The target is a Sel1 repeat family protein from Acinetobacter: MSYQRAKYFEHLALNTFSKYPTALTESDETNQRNAIWYFLNAALQGYSTAQFKLGMLYLNGQLGLDPNETKAEMWLNLAANQGHSEALDVLNQLQSHYS

The starting binder is a nanobody, numbered sequentially along its chain: EVQLVESGGGLVQPGGSLRLSCAASGRTSSIIVMAWYRQAPGKGRELVAGIFLDSLPEYADSVKGRFTISRDNAKNTLYLQMNSLRPEDTAVYYCVAMTDPRGPGPFSDPDDYDYWGQGTLVTVSS

This is the structural model for those sequences.
Amino acid sequence: MSYQRAKYFEHLALNTFSKYPTALTESDETNQRNAIWYFLNAALQGYSTAQFKLGMLYLNGQLGLDPNETKAEMWLNLAANQGHSEALDVLNQLQSHYS
Amino acid sequence: EVQLVESGGGLVQPGGSLRLSCAASGRTSSIIVMAWYRQAPGKGRELVAGIFLDSLPEYADSVKGRFTISRDNAKNTLYLQMNSLRPEDTAVYYCVAMTDPRGPGPFSDPDDYDYWGQGTLVTVSS
Repeated sequence: MSYQRAKYFEHLALNTFSKYPTALTESDETNQRNAIWYFLNAALQGYSTAQFKLGMLYLNGQLGLDPNETKAEMWLNLAANQGHSEALDVLNQLQSHYS
Repeated sequence: EVQLVESGGGLVQPGGSLRLSCAASGRTSSIIVMAWYRQAPGKGRELVAGIFLDSLPEYADSVKGRFTISRDNAKNTLYLQMNSLRPEDTAVYYCVAMTDPRGPGPFSDPDDYDYWGQGTLVTVSS
């Protein structure tokens, strides 16, 4: 439920911005905050898909989040520890990139 | 448990500036929202400014362009820089924090915040 609500607000934020490309509106910022809010709710409840998504949002600095690799890795590790294979792949890519 | 201690309130002339500080202690890593609320005499509590996940600020329309919220995570301290102060900014200012998400968003209801500071009085003399 929280993850589906997050996807709904994410969709609104991305599509509203393209309608008015020269300026963000208050509804765009509100939709971004709501998307992050519900992704966080689902991730805190333990849903690995949401943990993976929040990790990627932090990694890439999306939906208004500042990029933060430390927080990204924290969320990705939680998802990977639950068996989320794409989260594990991303973590491996990050570690092999530095080696 | 989280404890919040405000400081920086005082008496200031219209057009002046103050910087409020809120030192957070305890289980601060669980904090997802920090904000400033204010309560003027005889009025309800209203959001002044807040920050969600240290990245997503929000301001009341009445303070946009005059107030700036920031957080120093290394010091676990929330700041509110208040410029161009007006008599209507006179209030007790409360630092608040949320650790468990409640409601439809991070800034929707003062009753959704888990922790409240003692308040610091800001008086803007007319």

The site combines a helical face of the target (Arg33, Ile36, Trp37, Leu40, Asn41, Leu44) with its Leu63 to Asp66 loop. The binder's CDR3 gathers around target Trp37, while CDR2 spans helix and loop. All structures and binding outcomes here are predicted, and none is measured. Mutations always refer to the binder, and "the reference" is the best design so far.

## Variant 1: positions 104 and 105

In p.Pro104Asp/p.Gly105Pro, both original residues graze target Trp37, with Pro104 also near Asn34 and Tyr38. The pair is worth a look, because it impairs predicted binding. No reliable pose emerges; moving the proline may reshape CDR3.

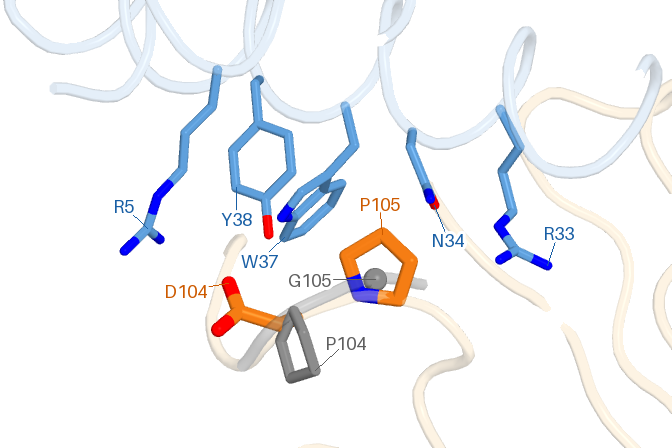
Mutations p.Pro104Asp/p.Gly105Pro, with old side chains gray, new ones orange, and target residues including Trp37 and Tyr38 blue. These views use one predicted model apiece and draw its polar contacts as dashes; the text goes by what most predictions agree on, which may be fewer bonds.

## Variant 2: positions 33 and 55

Binder Val33 brushes target Trp37, while Ser55 rests against target Leu65 and hydrogen-bonds to the Asp66 backbone. Swap in p.Val33Leu/p.Ser55Lys and the modelled binder ends up far weaker. Its placement is uncertain, but lysine is probably too long to reproduce serine's bond.

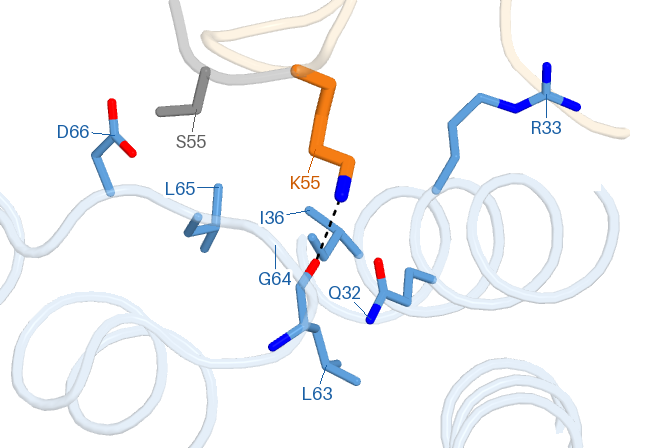
Mutation p.Ser55Lys beside target Leu65 and Asp66.

## Variant 3: positions 58 and 106

Binder Glu58 forms a salt bridge with target Arg33, and Pro106 lies against target Trp37. The p.Glu58Arg/p.Pro106Phe change badly hurts predicted binding, leaving no convincing pose. Charge repulsion or the bulkier ring could be responsible.

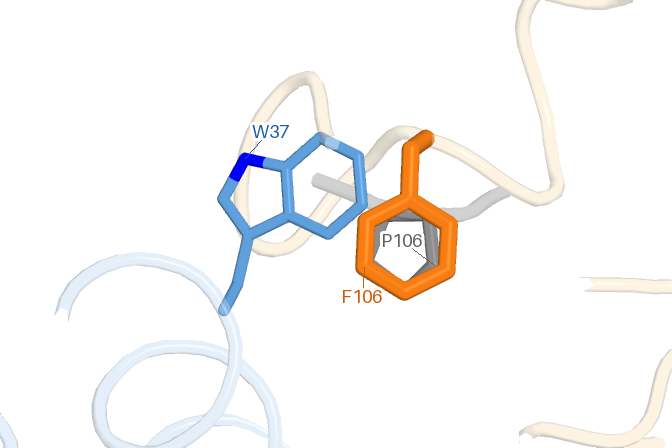
Mutation p.Pro106Phe overlaid on the reference pose, with target Trp37.

## Variant 4: positions 32 and 107

In CDR1, Ile32 contacts target Trp37 and Leu40; in CDR3, Phe107 leans on target Arg33. The p.Ile32Tyr/p.Phe107Gln variant is predicted to bind far worse. Without a dependable pose, crowding by tyrosine and loss of aromatic packing against arginine remain guesses.

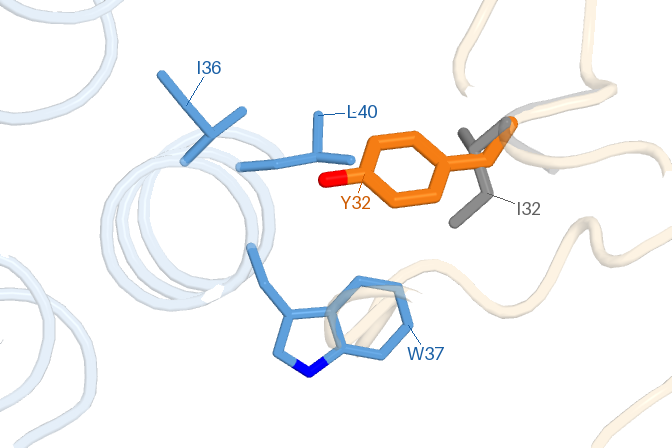
Mutation p.Ile32Tyr overlaid on the reference pose, with target Ile36, Trp37 and Leu40.

## Variant 5: positions 55 and 107

Next, p.Ser55Val/p.Phe107Asp replaces the hydrogen-bond partner of target Asp66 and the ring against target Arg33. It is instructive because it severely impairs computed binding. The complex is unresolved, but valine lacks a hydroxyl, and aspartate's charge may be a poor substitute for aromatic packing.

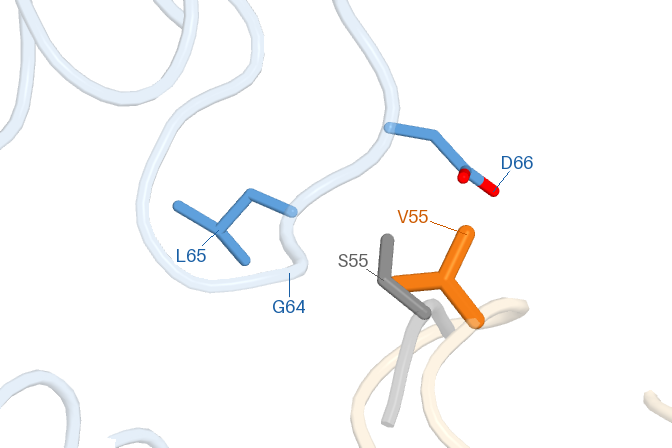
Mutation p.Ser55Val overlaid on the reference pose, with target Gly64 to Asp66.

## Variant 6: positions 57 and 109

CDR2's Pro57 only skims target Arg33, and CDR3's Asp109 has no persistent contact. Introduce p.Pro57Lys/p.Asp109Ser and the binder comes out stronger in prediction. The new residues are just as peripheral, so contacts do not explain the gain. Both mutations carry forward into the reference.

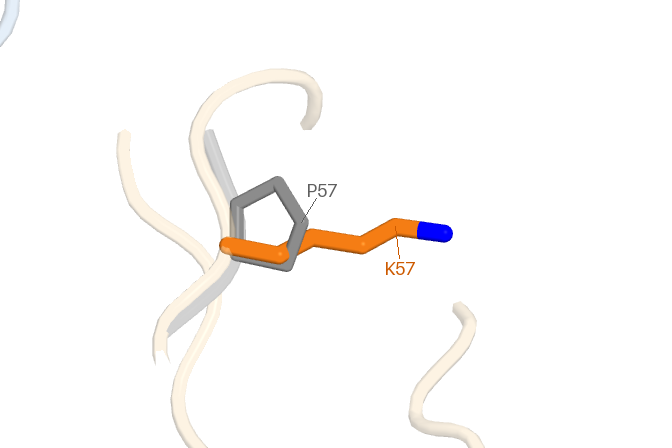
Mutation p.Pro57Lys, with no target residue close enough to draw.

## Variant 7: positions 54 and 55

Binder Asp54 pairs with target Lys71, next to Ser55 on the target loop. The p.Asp54Glu/p.Ser55Arg change greatly hurts modelled binding. Glu54 keeps the salt bridge, and Arg55 adds one to target Asp66, but the backbone hydrogen bond and packing against target Leu65 disappear. A close fit seems to matter more here than another charge pair.

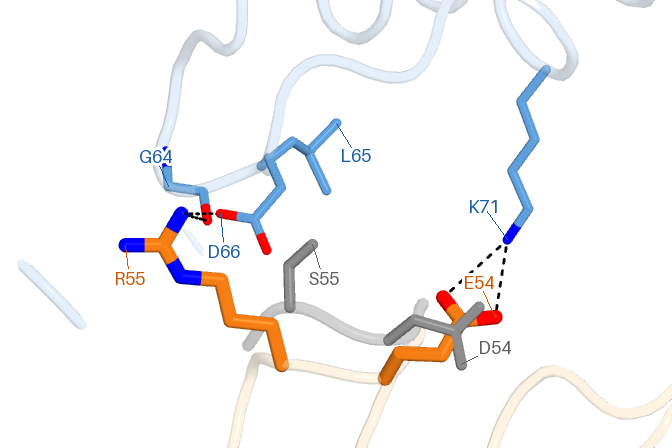
Mutations p.Asp54Glu/p.Ser55Arg with target Leu65, Asp66 and Lys71.

## Variant 8: positions 56 and 100

CDR2's Leu56 touches target Arg33, Ile36 and Gly64, while CDR3's Asp100 has no stable partner. The p.Leu56Ile/p.Asp100Thr variant is predicted to bind better. Ile56 retains target Arg33 and Ile36, and Thr100 remains unengaged. Beta-branching might steady CDR2, though neither mutation can be credited alone. Both join the reference.

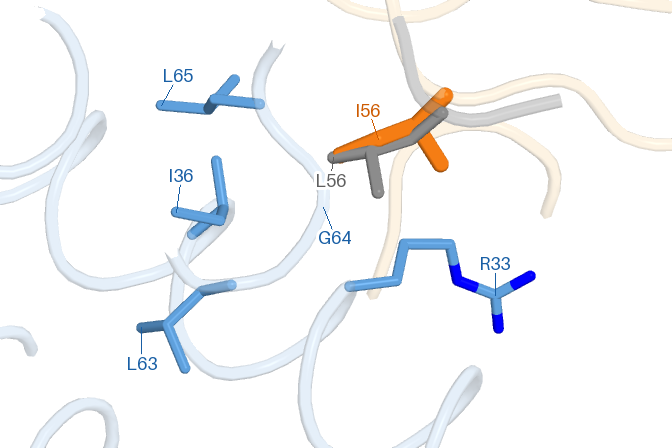
Mutation p.Leu56Ile with target Arg33, Ile36 and Gly64.

## Variant 9: positions 101 and 105

CDR3's Pro101 sits against target Trp37, Asn41 and Leu44, and Gly105 grazes that tryptophan. The p.Pro101Lys/p.Gly105Val pair deserves attention because it sharply impairs predicted binding. No trustworthy pose results; losing proline's compact ring or glycine's backbone freedom could disturb the loop.

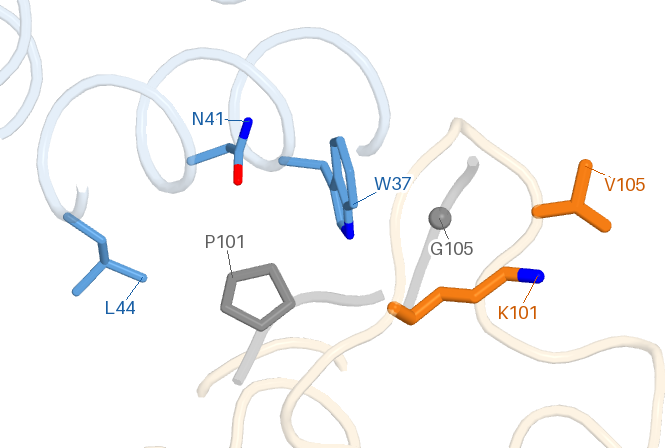
Mutations p.Pro101Lys/p.Gly105Val with target Trp37, Asn41 and Leu44.

## Variant 10: positions 56 and 106

Binder Ile56 contacts target Arg33 and Ile36, and Pro106 now meets both target Arg33 and Trp37. Put in p.Ile56Val/p.Pro106Met and the computed binder ends up much weaker, with no settled placement. Valine may underfill its space, or methionine may loosen CDR3.

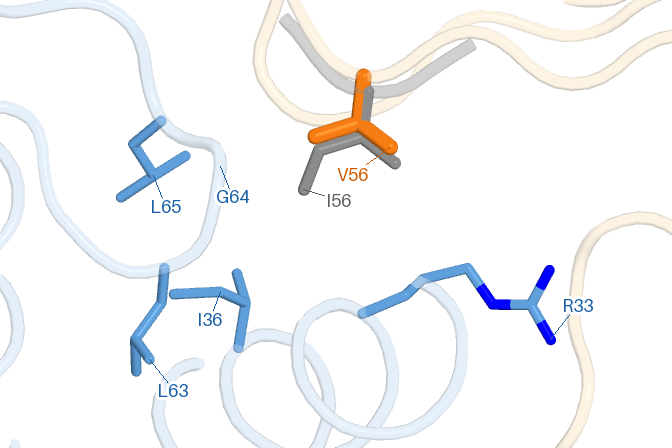
Mutation p.Ile56Val overlaid on the reference pose, with target Arg33 and Ile36.

## Variant 11: positions 52 and 55

CDR2's Phe52 covers target Ile36, Trp37 and Leu40, while Ser55 holds the target loop. The p.Phe52Ile/p.Ser55Ala change strongly hurts predicted binding. New contacts cannot be assigned, but the missing ring and hydroxyl are both plausible causes.

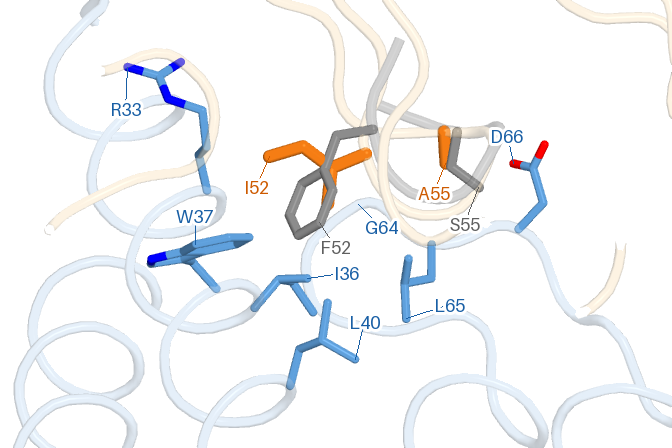
Mutations p.Phe52Ile/p.Ser55Ala with target Ile36, Trp37, Leu40 and Asp66.

## Variant 12: positions 55 and 101

Here p.Ser55Phe/p.Pro101Val alters the binder's contacts with target Leu65 and Asp66 and with the target helix around Asn41. This variant is expected to bind far worse. Its pose is unreliable; phenylalanine may crowd the target loop, and valine lacks proline's backbone constraint.

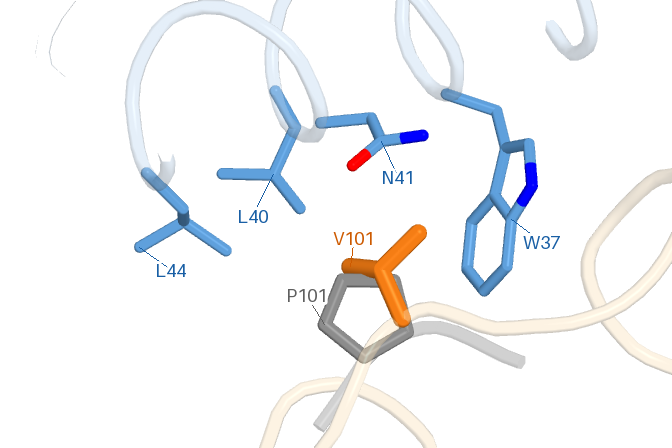
Mutation p.Pro101Val with target Trp37, Asn41 and Leu44.

## Variant 13: positions 53 and 101

CDR2's Leu53 bridges target Leu40 and Leu65, while Pro101 reaches target Trp37, Asn41 and Leu44. The p.Leu53Ile/p.Pro101Asn pair merits a look, because it greatly impairs modelled binding. No clear pose forms. Polar asparagine may suit this largely hydrophobic patch poorly, or isoleucine's branching may spoil the bridge.

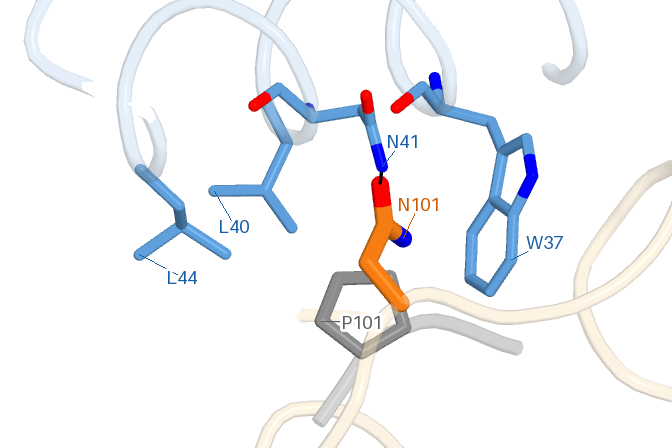
Mutation p.Pro101Asn with target Trp37, Leu40, Asn41 and Leu44.

## Variant 14: positions 52 and 105

Binder Phe52 lies over target Ile36, Trp37 and Leu40, and Gly105 skirts the tryptophan. Swap in p.Phe52Ile/p.Gly105Ser and predicted binding becomes far weaker. Ile52 meets target Arg33 instead, while Ser105 stays marginal. Binder Gly103 loses its backbone hydrogen bond to target Trp37, and Ser55 and Pro106 lose some packing. New contacts from binder Ile32, Val33 and Ile56 apparently cannot compensate, suggesting that the ring helps seat the whole interface.

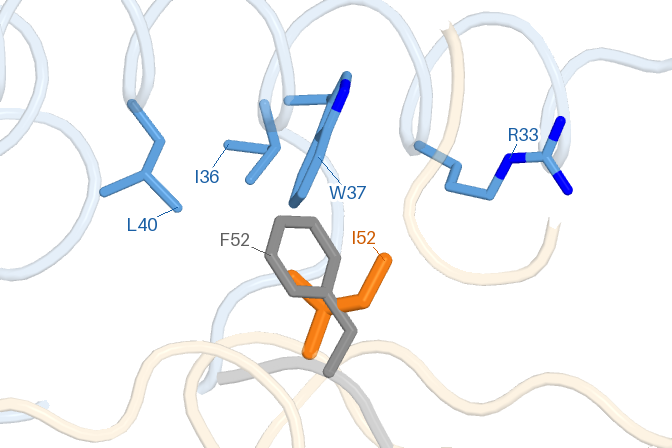
Mutation p.Phe52Ile with target Arg33, Ile36, Trp37 and Leu40.

## Variant 15: positions 102 and 104

CDR3's Arg102 brushes target Trp37, and Pro104's backbone now hydrogen-bonds to target Tyr38. The p.Arg102Trp/p.Pro104Val change hurts computed binding. Both new residues make only glancing contacts, and the hydrogen bond is gone. Proline may have positioned the backbone for it.

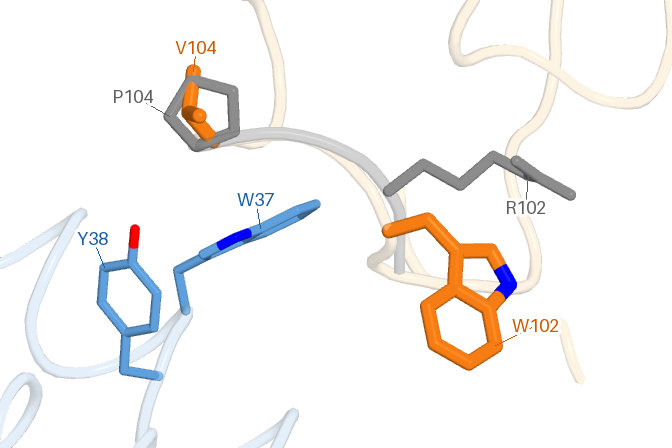
Mutations p.Arg102Trp/p.Pro104Val with target Trp37 and Tyr38.

## Variant 16: positions 55 and 105

With p.Ser55Phe/p.Gly105Val, two small binder residues grow, one against target Leu65 and Asp66, the other near target Trp37. The variant is predicted to bind much worse and cannot be placed confidently. Either position may lack room for the added bulk.

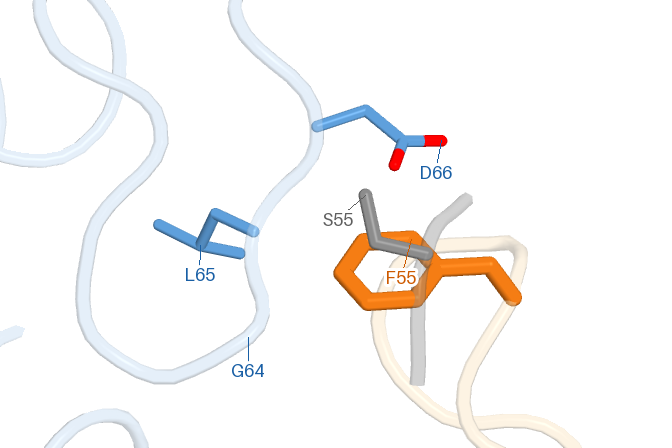
Mutation p.Ser55Phe with target Gly64, Leu65 and Asp66.

## Variant 17: positions 101 and 107

The p.Pro101Trp/p.Phe107Asp pair changes CDR3's contacts along the target helix, at Trp37, Asn41 and Leu44 and at Arg33. It is worth noting because it severely impairs predicted binding. No credible pose remains; tryptophan may be too large, and aspartate again removes the ring facing arginine.

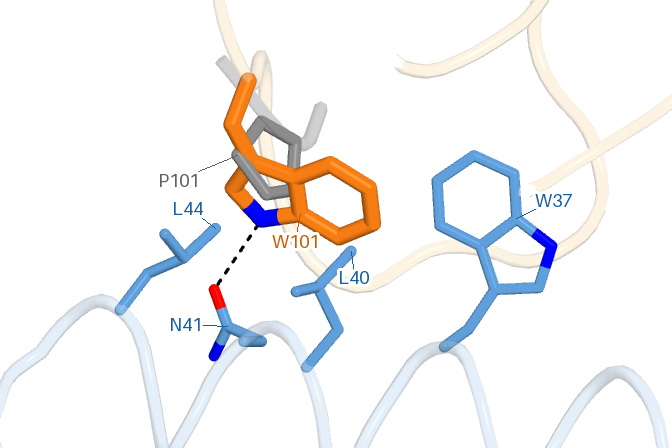
Mutation p.Pro101Trp with target Trp37, Asn41 and Leu44.

## Variant 18: positions 55 and 110

Binder Ser55 bonds to the backbone of target Asp66, whereas CDR3's Pro110 has no lasting contact. Substitute p.Ser55Val/p.Pro110Glu and the modelled binder ends up far weaker. Val55 still touches target Leu65 and Asp66 but loses the hydrogen bond. That points toward the hydroxyl, although Glu110 could act indirectly.

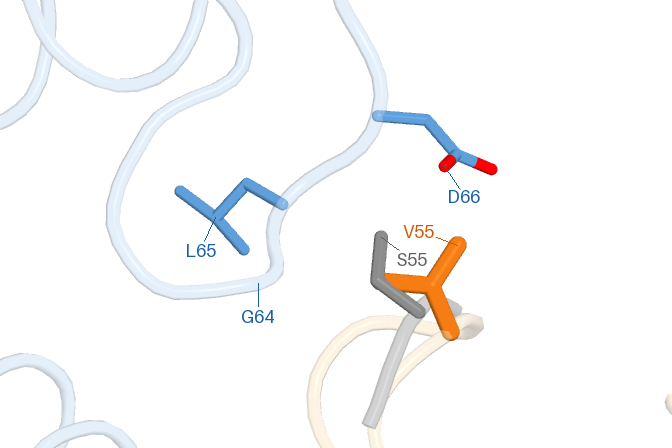
Mutation p.Ser55Val with target Gly64, Leu65 and Asp66.

## What this target wants

The best design is variant 8, carrying p.Leu56Ile/p.Pro57Lys/p.Asp100Thr/p.Asp109Ser. It is predicted to bind far better than the start, with moderate confidence in its interface.

Its sequence is: EVQLVESGGGLVQPGGSLRLSCAASGRTSSIIVMAWYRQAPGKGRELVAGIFLDSIKEYADSVKGRFTISRDNAKNTLYLQMNSLRPEDTAVYYCVAMTTPRGPGPFSSPDDYDYWGQGTLVTVSS

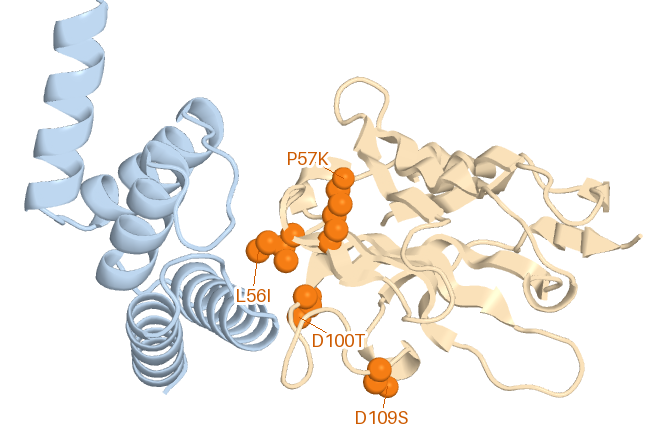
The final complex, target pale blue and binder pale orange, with side chains changed from the start as orange spheres.

The predictions favor close hydrophobic packing on target Ile36, Trp37, Leu40 and Leu44. The binder supplies it through aromatic Phe52, aliphatic Ile32, Leu53, Ile56 and Met98, and compact Pro101 and Pro106. Target Arg33 is best served by an acid at binder position 58 and an aromatic ring at 107.

They also favor a small hydroxyl at binder position 55 for the backbone of target Asp66, and a CDR3 turn of Gly103, Pro104 and Gly105 that preserves backbone hydrogen bonds to target Trp37 and Tyr38.

Because the mutations come in pairs, individual preferences are inferences. Still, the predictions argue against replacing binder Ser55, removing the rings at 52 or 107, reversing the charge at 58, or disturbing CDR3's prolines and Gly105. The predicted gains accompany a conservative change at 56 and peripheral changes, including the removal of two aspartates, that leave the core intact.